# Reading the interface of a ribonuclease Z minibinder

The starting design is a 65-residue minibinder that rests a loop and its third and fourth helices against a mostly helical face of its target, bacterial ribonuclease Z.

Target sequence: MKIKNKDNYVILADEYDDINDFVSFLEYQIPVKFKGQNVVLNLLDYKALTLDQLIMFMKVNTKHRATKQSFVIVTNTVNPDEIPVELVVVPTLQEGEDVVEMEEIERDLGF

Starting design: MEEIIEKIREYIKNAPTPEEAIEIVREANEKYPGPSFSAWLVEEYRDDPEEIIEIMKELLEELEQ

Co-folded model of the target and the binder:
């Protein structure tokens, strides 16, 4: 797994080009290694990611967000109108970083 | 499915090699429809046999639901 540590979030990406393995990998690693950290999931290397593949991350998304941490998915291959509202999905890394900052501000203000 | 569950239980008791854990995970993915399991997760913890046992316990829990 590719890891970039930032000040208040981590950027995660698949290094083995195996999405099914990567989903299961994250379901274990996120609660074990990234507890208490905001996550930006970089899926941009999947050039043909489908809605069904994106939804495979729902379990890890819901579990991580329940701990009051951000989970923001970065991909540009899925029609935004089809994405379930539970998933926060943006088309660029910069927007993913911006969403994490916005959500941290909202949490700090109690909104 | 019972065969894979039994192999996982034996792995947890005997704690053999990382290669045996990877083989069990790959066999599970190959033979049974359902959730995919991460062989790369086992490889990540190759030098940590106690963590591999915890990974295999979580796999067992998923299969027994």
């Amino acid at each position: 797994m590719k890891i970039k540590n930032k000040d208040n979030y981590v950027i995660l990406a698949d290094e083995y080009d195996d999405i099914n393995d990567f989903v299961s990998f994250l379901e274990y690693q996120i609660p074990v290694k990234f507890k208490g950290q905001n996550v930006v999931l970089n899926l941009l290397d999947y050039k043909a990611l489908t809605l069904d593949q994106l939804i495979m991350f729902m379990k890890v998304n819901t579990k991580h967000r329940a701990t009051k941490q951000s989970f923001v998915i970065v991909t540009n291959t899925v029609n935004p109108d089809e994405i379930p509202v539970e998933l926060v999905v943006v088309p660029t890394l910069q927007e993913g970083e911006d969403v994490v900052e916005m959500e941290e501000i909202e949490r700090d203000l109690g909104f | 499915m019972e065969e894979i569950i039994e192999k996982i239980r034996e792995y947890i008791k005997n704690a053999p090699t990382p290669e045996e854990a990877i083989e069990i995970v790959r066999e599970a993915n190959e033979k049974y429809p359902g959730p995919s399991f991460s062989a790369w997760l086992v490889e990540e913890y190759r030098d940590d046999p106690e963590e591999i046992i915890e990974i295999m316990k979580e796999l067992l829990e998923e299969l027994e639901q």

The binder's loop and the start of helix 3 meet target Asn20, Asp21 and Ser24. Helix 3 covers target Phe25, while helix 4 runs past target Tyr28 and reaches Lys59. Every structure and effect described here comes from computational prediction, with nothing measured.

## 1. A39N + W40F + E62Y

In binder helix 3, Ala39 and Trp40 hydrogen-bond through their backbones to target Asp21, and the tryptophan lies against target Tyr16, Asp21 and Phe25. Binder Glu62, in helix 4, forms a salt bridge with target Lys59. Would I regret ordering this design?

Probably, since predicted binding gets worse and no reliable pose emerges. The smaller ring or the missing charge could be responsible, but the substitutions cannot be separated.

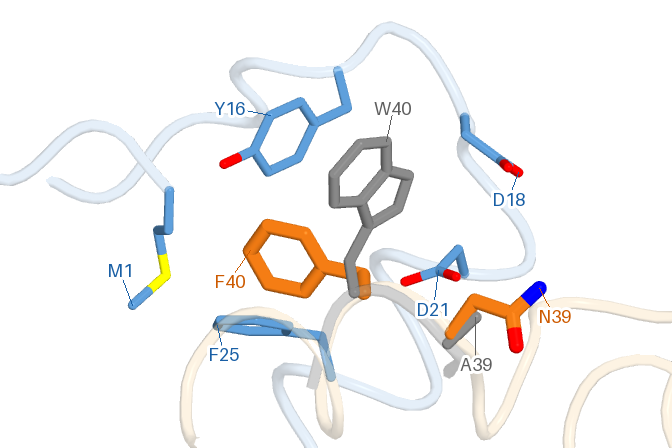
W40F and A39N on the earlier pose near target Tyr16, Asp21 and Phe25, with old side chains gray, new ones orange and target residues blue. Here and below, any dashes link polar atoms that lie close in one sampled model; a bond that most other predictions lack is treated as absent in the text.

## 2. L41H + E58L

Binder Leu41, in helix 3, nestles against target Phe25, Tyr28 and Gln29, and binder Glu58 leans on the same tyrosine from helix 4. Should I prioritize this pair?

No, expected binding falls, and the binder's placement becomes uncertain. A polar histidine may be a poor replacement for leucine beside two aromatic rings.

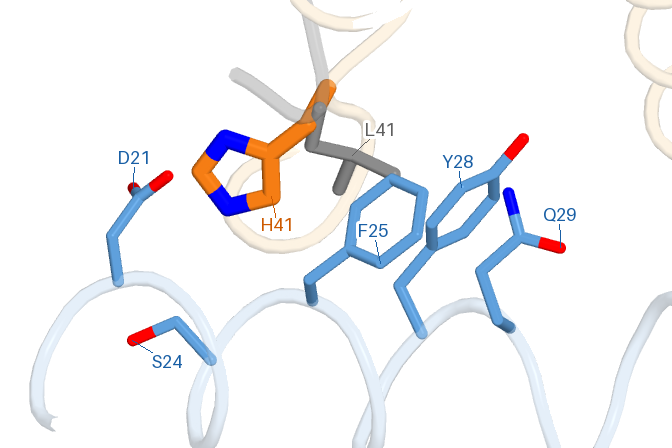
L41H beside target Phe25, Tyr28 and Gln29.

## 3. S38T + L41M + E51L

Ser38, in the binder's loop, hydrogen-bonds to target Asp21 and touches Ser24 and Phe25. Binder Leu41 meets target Phe25 and Tyr28, and Glu51 in helix 4 hydrogen-bonds to that tyrosine. Are these substitutions likely to harm binding?

Yes, they are predicted to, and no dependable complex results. Threonine adds a branch and methionine adds flexibility, so even these conservative changes might disturb a close fit.

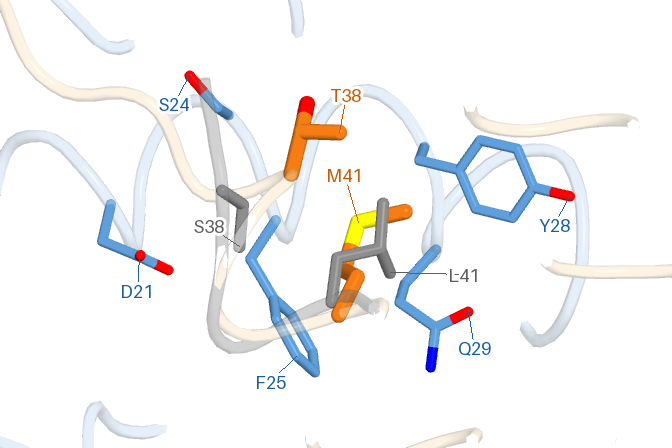
L41M and S38T on the earlier pose, near target Asp21, Phe25 and Tyr28.

## 4. L41Q + E44K + E51W

Binder Leu41 and Glu44 both rest on target Phe25 from helix 3, while binder Glu51 bonds to target Tyr28. What outcome is expected relative to the incumbent, the best design so far?

Binding is predicted to be impaired, with no clear pose. Every replacement of binder Leu41 has now accompanied a loss, which suggests that leucine suits this patch, although none was tried alone.

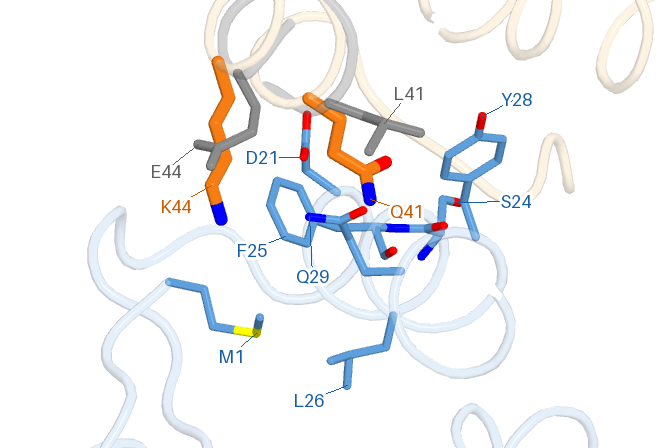
L41Q and E44K on the earlier pose, near target Phe25, Tyr28 and Gln29.

## 5. F37L

Phe37, in the binder's loop, only grazes target Asp21 and Ser24. How does leucine here affect binding strength?

Computed strength decreases, and the pose is unresolved. Such faint contacts do not explain the loss; the ring may instead support the shape of the loop.

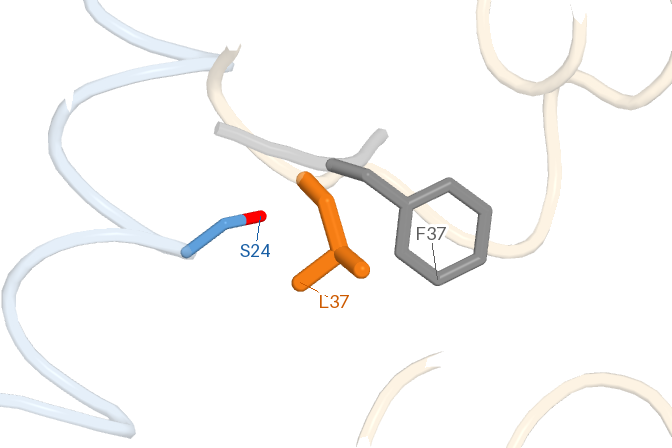
F37L on the earlier pose, beside target Ser24.

## 6. A39L + E58F + L59Y

Binder Ala39 offers its backbone to target Asp21, and binder Glu58 lies on target Tyr28. Leu59, next along helix 4, has no consistent target contact. Is this an order I would regret?

No, predicted binding improves greatly, and this design becomes the incumbent. Binder Phe58 covers target Glu27 and Tyr28, binder Leu39 keeps the backbone bond, and binder Tyr59 brushes target Ser24. Elsewhere, binder Ser36 leaves target Asn20, and binder Glu44 approaches the similarly charged target Glu15. Broader aromatic packing is a plausible source of the gain, but the credit belongs to the set.

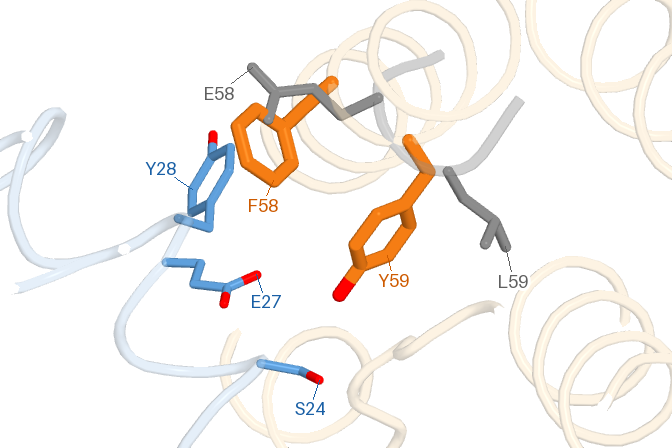
E58F and L59Y beside target Ser24, Glu27 and Tyr28.

## 7. F37N + L39I

Binder Phe37 skims target Asp21 and Ser24, and the backbone of binder Leu39 bonds to that aspartate. Does this pair deserve priority?

No, modelled binding falls sharply, leaving no trustworthy placement. Losing the ring was already costly in design 5, and a beta-branched isoleucine may also unsettle the start of helix 3.

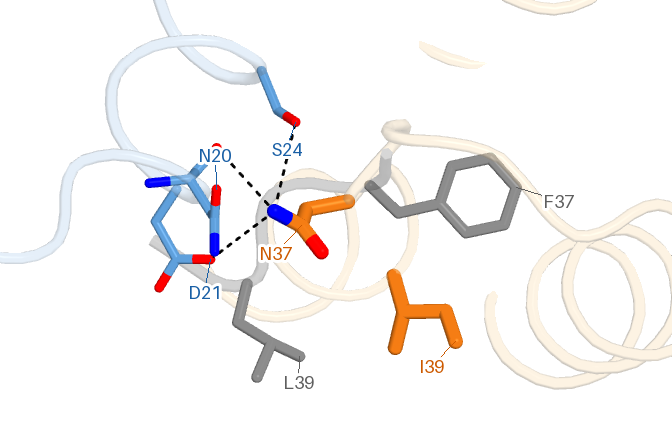
F37N and L39I near target Asn20, Asp21 and Ser24.

## 8. S38Y + I55Y + F58I

Binder Ser38 hydrogen-bonds to target Asp21. In helix 4, binder Ile55 and Phe58 both press on target Tyr28. Is harm to binding likely?

Yes, severe harm is predicted, and the binder finds no settled position. The tyrosines may crowd sites that held smaller residues, while F58I gives up an aromatic surface.

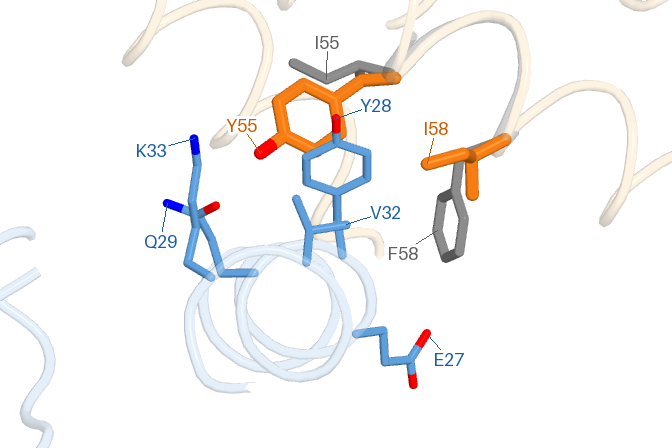
F58I and I55Y on the earlier pose, near target Glu27, Tyr28 and Gln29.

## 9. E51L + F58N

Binder Glu51 hydrogen-bonds to target Tyr28, and binder Phe58 lies across target Glu27 and Tyr28. How should this design compare with the incumbent?

Its expected binding is far weaker, and its pose is doubtful. Both substitutions alter partners of the same target tyrosine, and a small, polar asparagine probably cannot replace the packing of a phenyl ring.

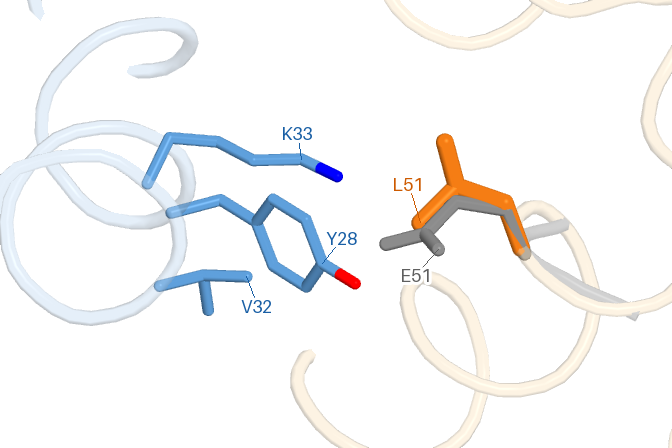
E51L on the earlier pose, near target Tyr28, Val32 and Lys33.

## 10. E44A + I55L

Binder Glu44 touches target Phe25 but sits near the negative charge of target Glu15. Binder Ile55 rests on target Tyr28. What happens to binding strength?

It drops steeply in the prediction. Binder Leu55 still meets the tyrosine, but binder Ala44 makes no lasting contact, and binder Tyr45 stops packing against target Gln29. Lost packing may outweigh any relief from charge repulsion, though leucine's different shape could also contribute.

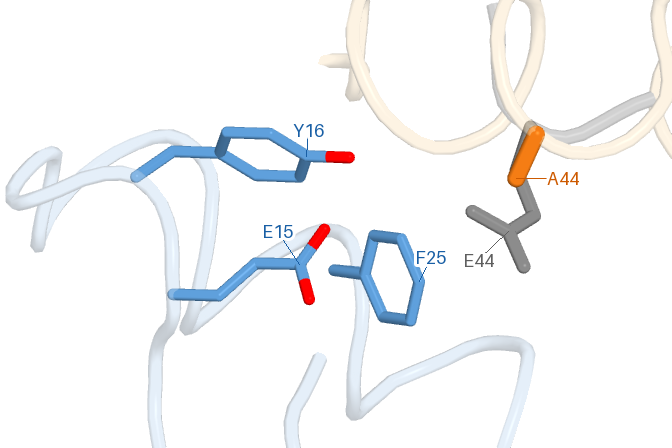
E44A near target Glu15, Tyr16 and Phe25.

## 11. S36H + E51R

Ser36, in the binder's loop, makes a backbone hydrogen bond to target Ser24, and binder Glu51 bonds to target Tyr28. Would ordering this pair be cause for regret?

No, computed binding improves, and both substitutions join the incumbent. Both hydrogen bonds persist, while binder His36 adds packing on target Asn20 and binder Arg51 on target Tyr28. Binder Ser38 gains a backbone bond to target Ser24, and binder Glu44 is no longer close to target Glu15. A better-seated loop may explain part of the gain.

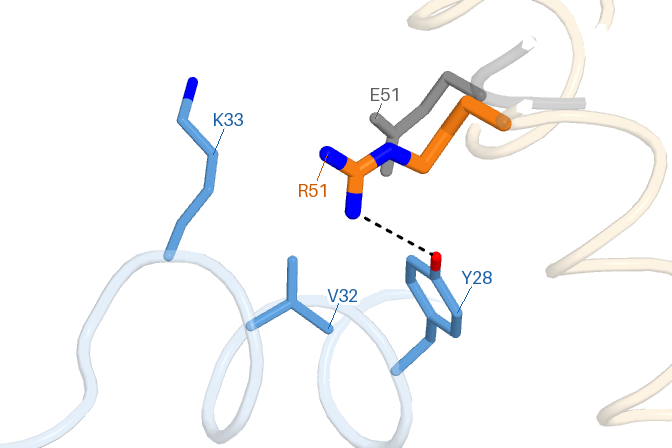
E51R near target Tyr28, Val32 and Lys33.

## 12. F37Y + E44R + I55E

Binder Phe37 lightly touches target Asp21 and Ser24, binder Glu44 meets target Phe25, and binder Ile55 meets target Tyr28. Should this design move up the queue?

No, predicted binding is much poorer, with no convincing pose. Putting a charge in place of the nonpolar isoleucine is one possible cause, but the other substitutions could matter as much.

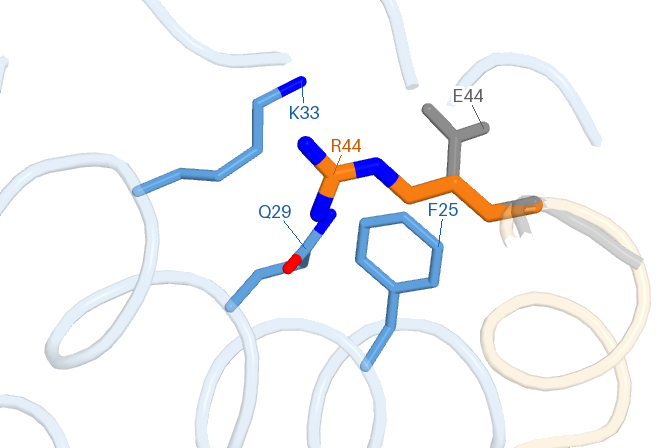
E44R on the earlier pose, near target Phe25, Gln29 and Lys33.

## 13. S38R

Binder Ser38 hydrogen-bonds to target Asp21, bonds through its backbone to target Ser24, and fits against that serine and target Phe25. Is arginine likely to hurt?

Yes, the predicted loss is large, and the complex is no longer well defined. Although arginine could in principle pair with the aspartate, this position seems to need a small hydrogen-bonding side chain, which also fits design 8.

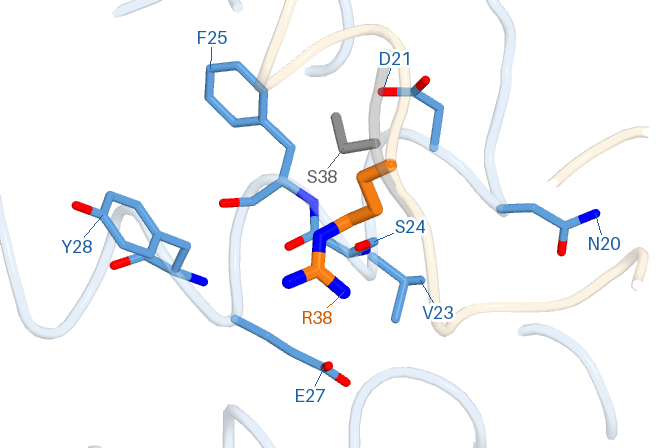
S38R on the earlier pose, near target Asp21, Ser24 and Phe25.

## 14. R51V

Binder Arg51 both hydrogen-bonds to target Tyr28 and lies against it. What is expected of valine relative to the incumbent?

Binding is predicted to improve, so valine is carried forward. It hardly reaches the tyrosine, but in the loop binder Pro35 now settles on target Asn20, Val23 and Met56, while binder His36 releases that asparagine. Local contacts do not explain the gain; a shorter side chain may let the binder sit differently.

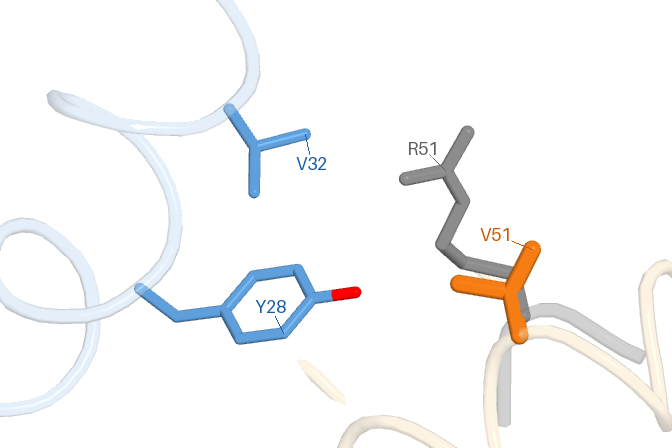
R51V beside target Tyr28 and Val32.

## 15. G34K + P35Y + W40K

In the binder's loop, Gly34 just reaches target Asn20, and binder Pro35 contacts target Asn20, Val23 and Met56. Binder Trp40 covers target Tyr16, Asp21 and Phe25. What is the impact on binding strength?

Modelled strength decreases greatly, and no credible pose remains. Replacing glycine and proline probably reshapes the loop, and lysine lacks tryptophan's broad, flat face.

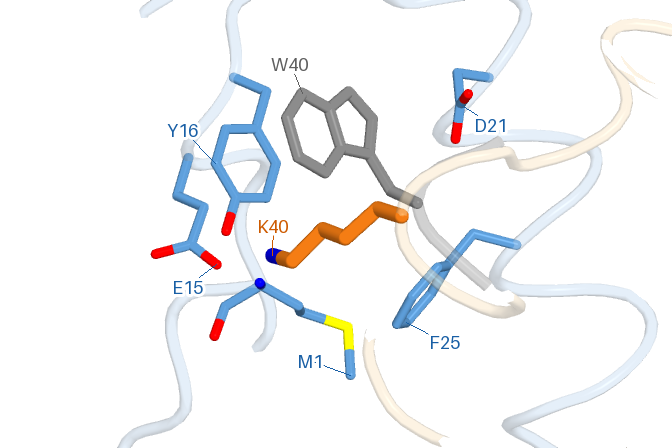
W40K on the earlier pose, near target Tyr16, Asp21 and Phe25.

## 16. W40E + V51E + E62K

Binder Trp40 spans target Tyr16, Asp21 and Phe25, and binder Val51 skims target Tyr28. Binder Glu62 pairs with target Lys59 but lies near target Glu27. Would I be sorry to order this one?

Probably, as predicted binding gets far worse. Binder Lys62 forms a salt bridge with target Glu27, and binder Glu51 regains its bond to target Tyr28. Binder Glu40 still touches both rings and bonds to the backbone of target Met1, but sits near target Asp14 and Asp21. The pose shifts and binder Pro35 loses its packing. Repulsion from the aspartates may outweigh the new bonds.

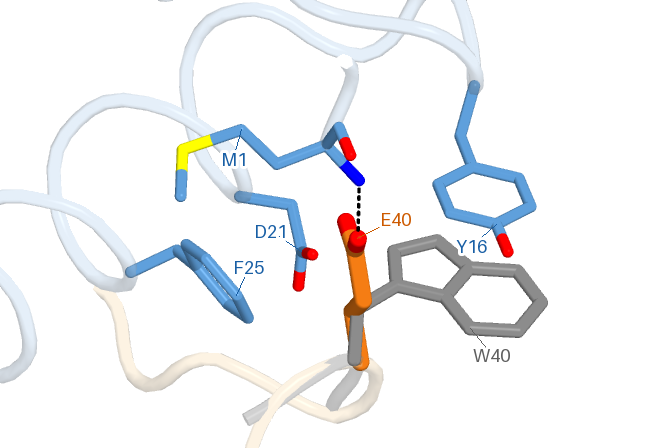
W40E near target Met1, Tyr16, Asp21 and Phe25.

## 17. Y45F + E62D

Tyr45, in binder helix 3, rests on target Gln29 and hydrogen-bonds to it, while binder Glu62 bridges to target Lys59. Is this pair worth prioritizing?

No, expected binding falls a long way, and the placement is unreliable. Phenylalanine lacks the hydroxyl and aspartate has a shorter reach, so either polar contact may be at stake.

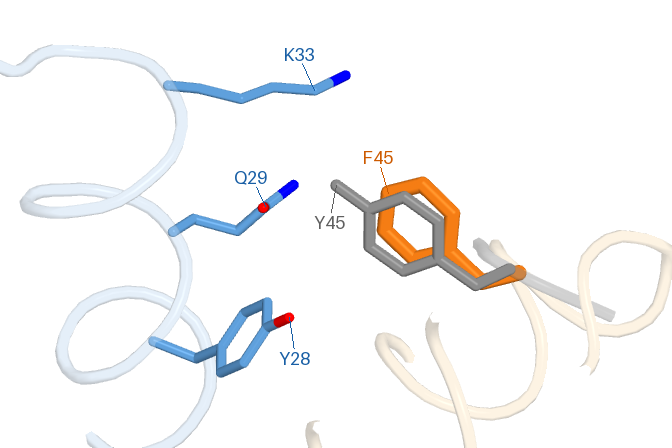
Y45F on the earlier pose, near target Tyr28, Gln29 and Lys33.

## What this target wants

Design 14 is the best overall, with a confidently modelled interface and far better predicted binding than the start. It carries S36H + A39L + E51V + E58F + L59Y.

Final sequence: MEEIIEKIREYIKNAPTPEEAIEIVREANEKYPGPHFSLWLVEEYRDDPEVIIEIMKFYLEELEQ

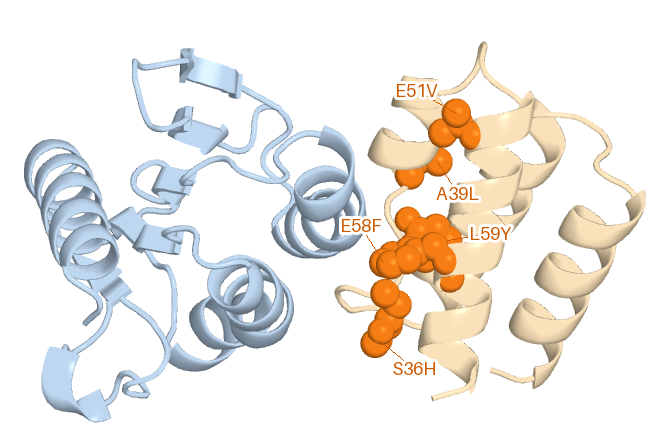
The final complex, with the target pale blue, the binder pale orange and side chains that differ from the start as orange spheres.

In the binder's loop, the predictions favor proline at 35 against target Asn20, Val23 and Met56, a backbone bond from 36 to target Ser24, and a small serine at 38 bonding to target Asp21. Binder Phe37 is worth keeping despite its slight contact.

In helix 3, they favor backbone bonds from 39 and 40 to target Asp21, a broad aromatic at 40 over target Tyr16 and Phe25, leucine at 41 against target Phe25 and Tyr28, and tyrosine at 45 for target Gln29. In helix 4, they favor nonpolar Ile55 and aromatic Phe58 around target Tyr28, glutamate at 62 for target Lys59, and valine over arginine at 51.

Only binder positions 37, 38 and 51 were changed alone, so the other preferences are less certain. The predictions argue against bulk at 38, against charged or polar replacements at 40, 41, 55 and 58, and against assuming that a conservative substitution is harmless.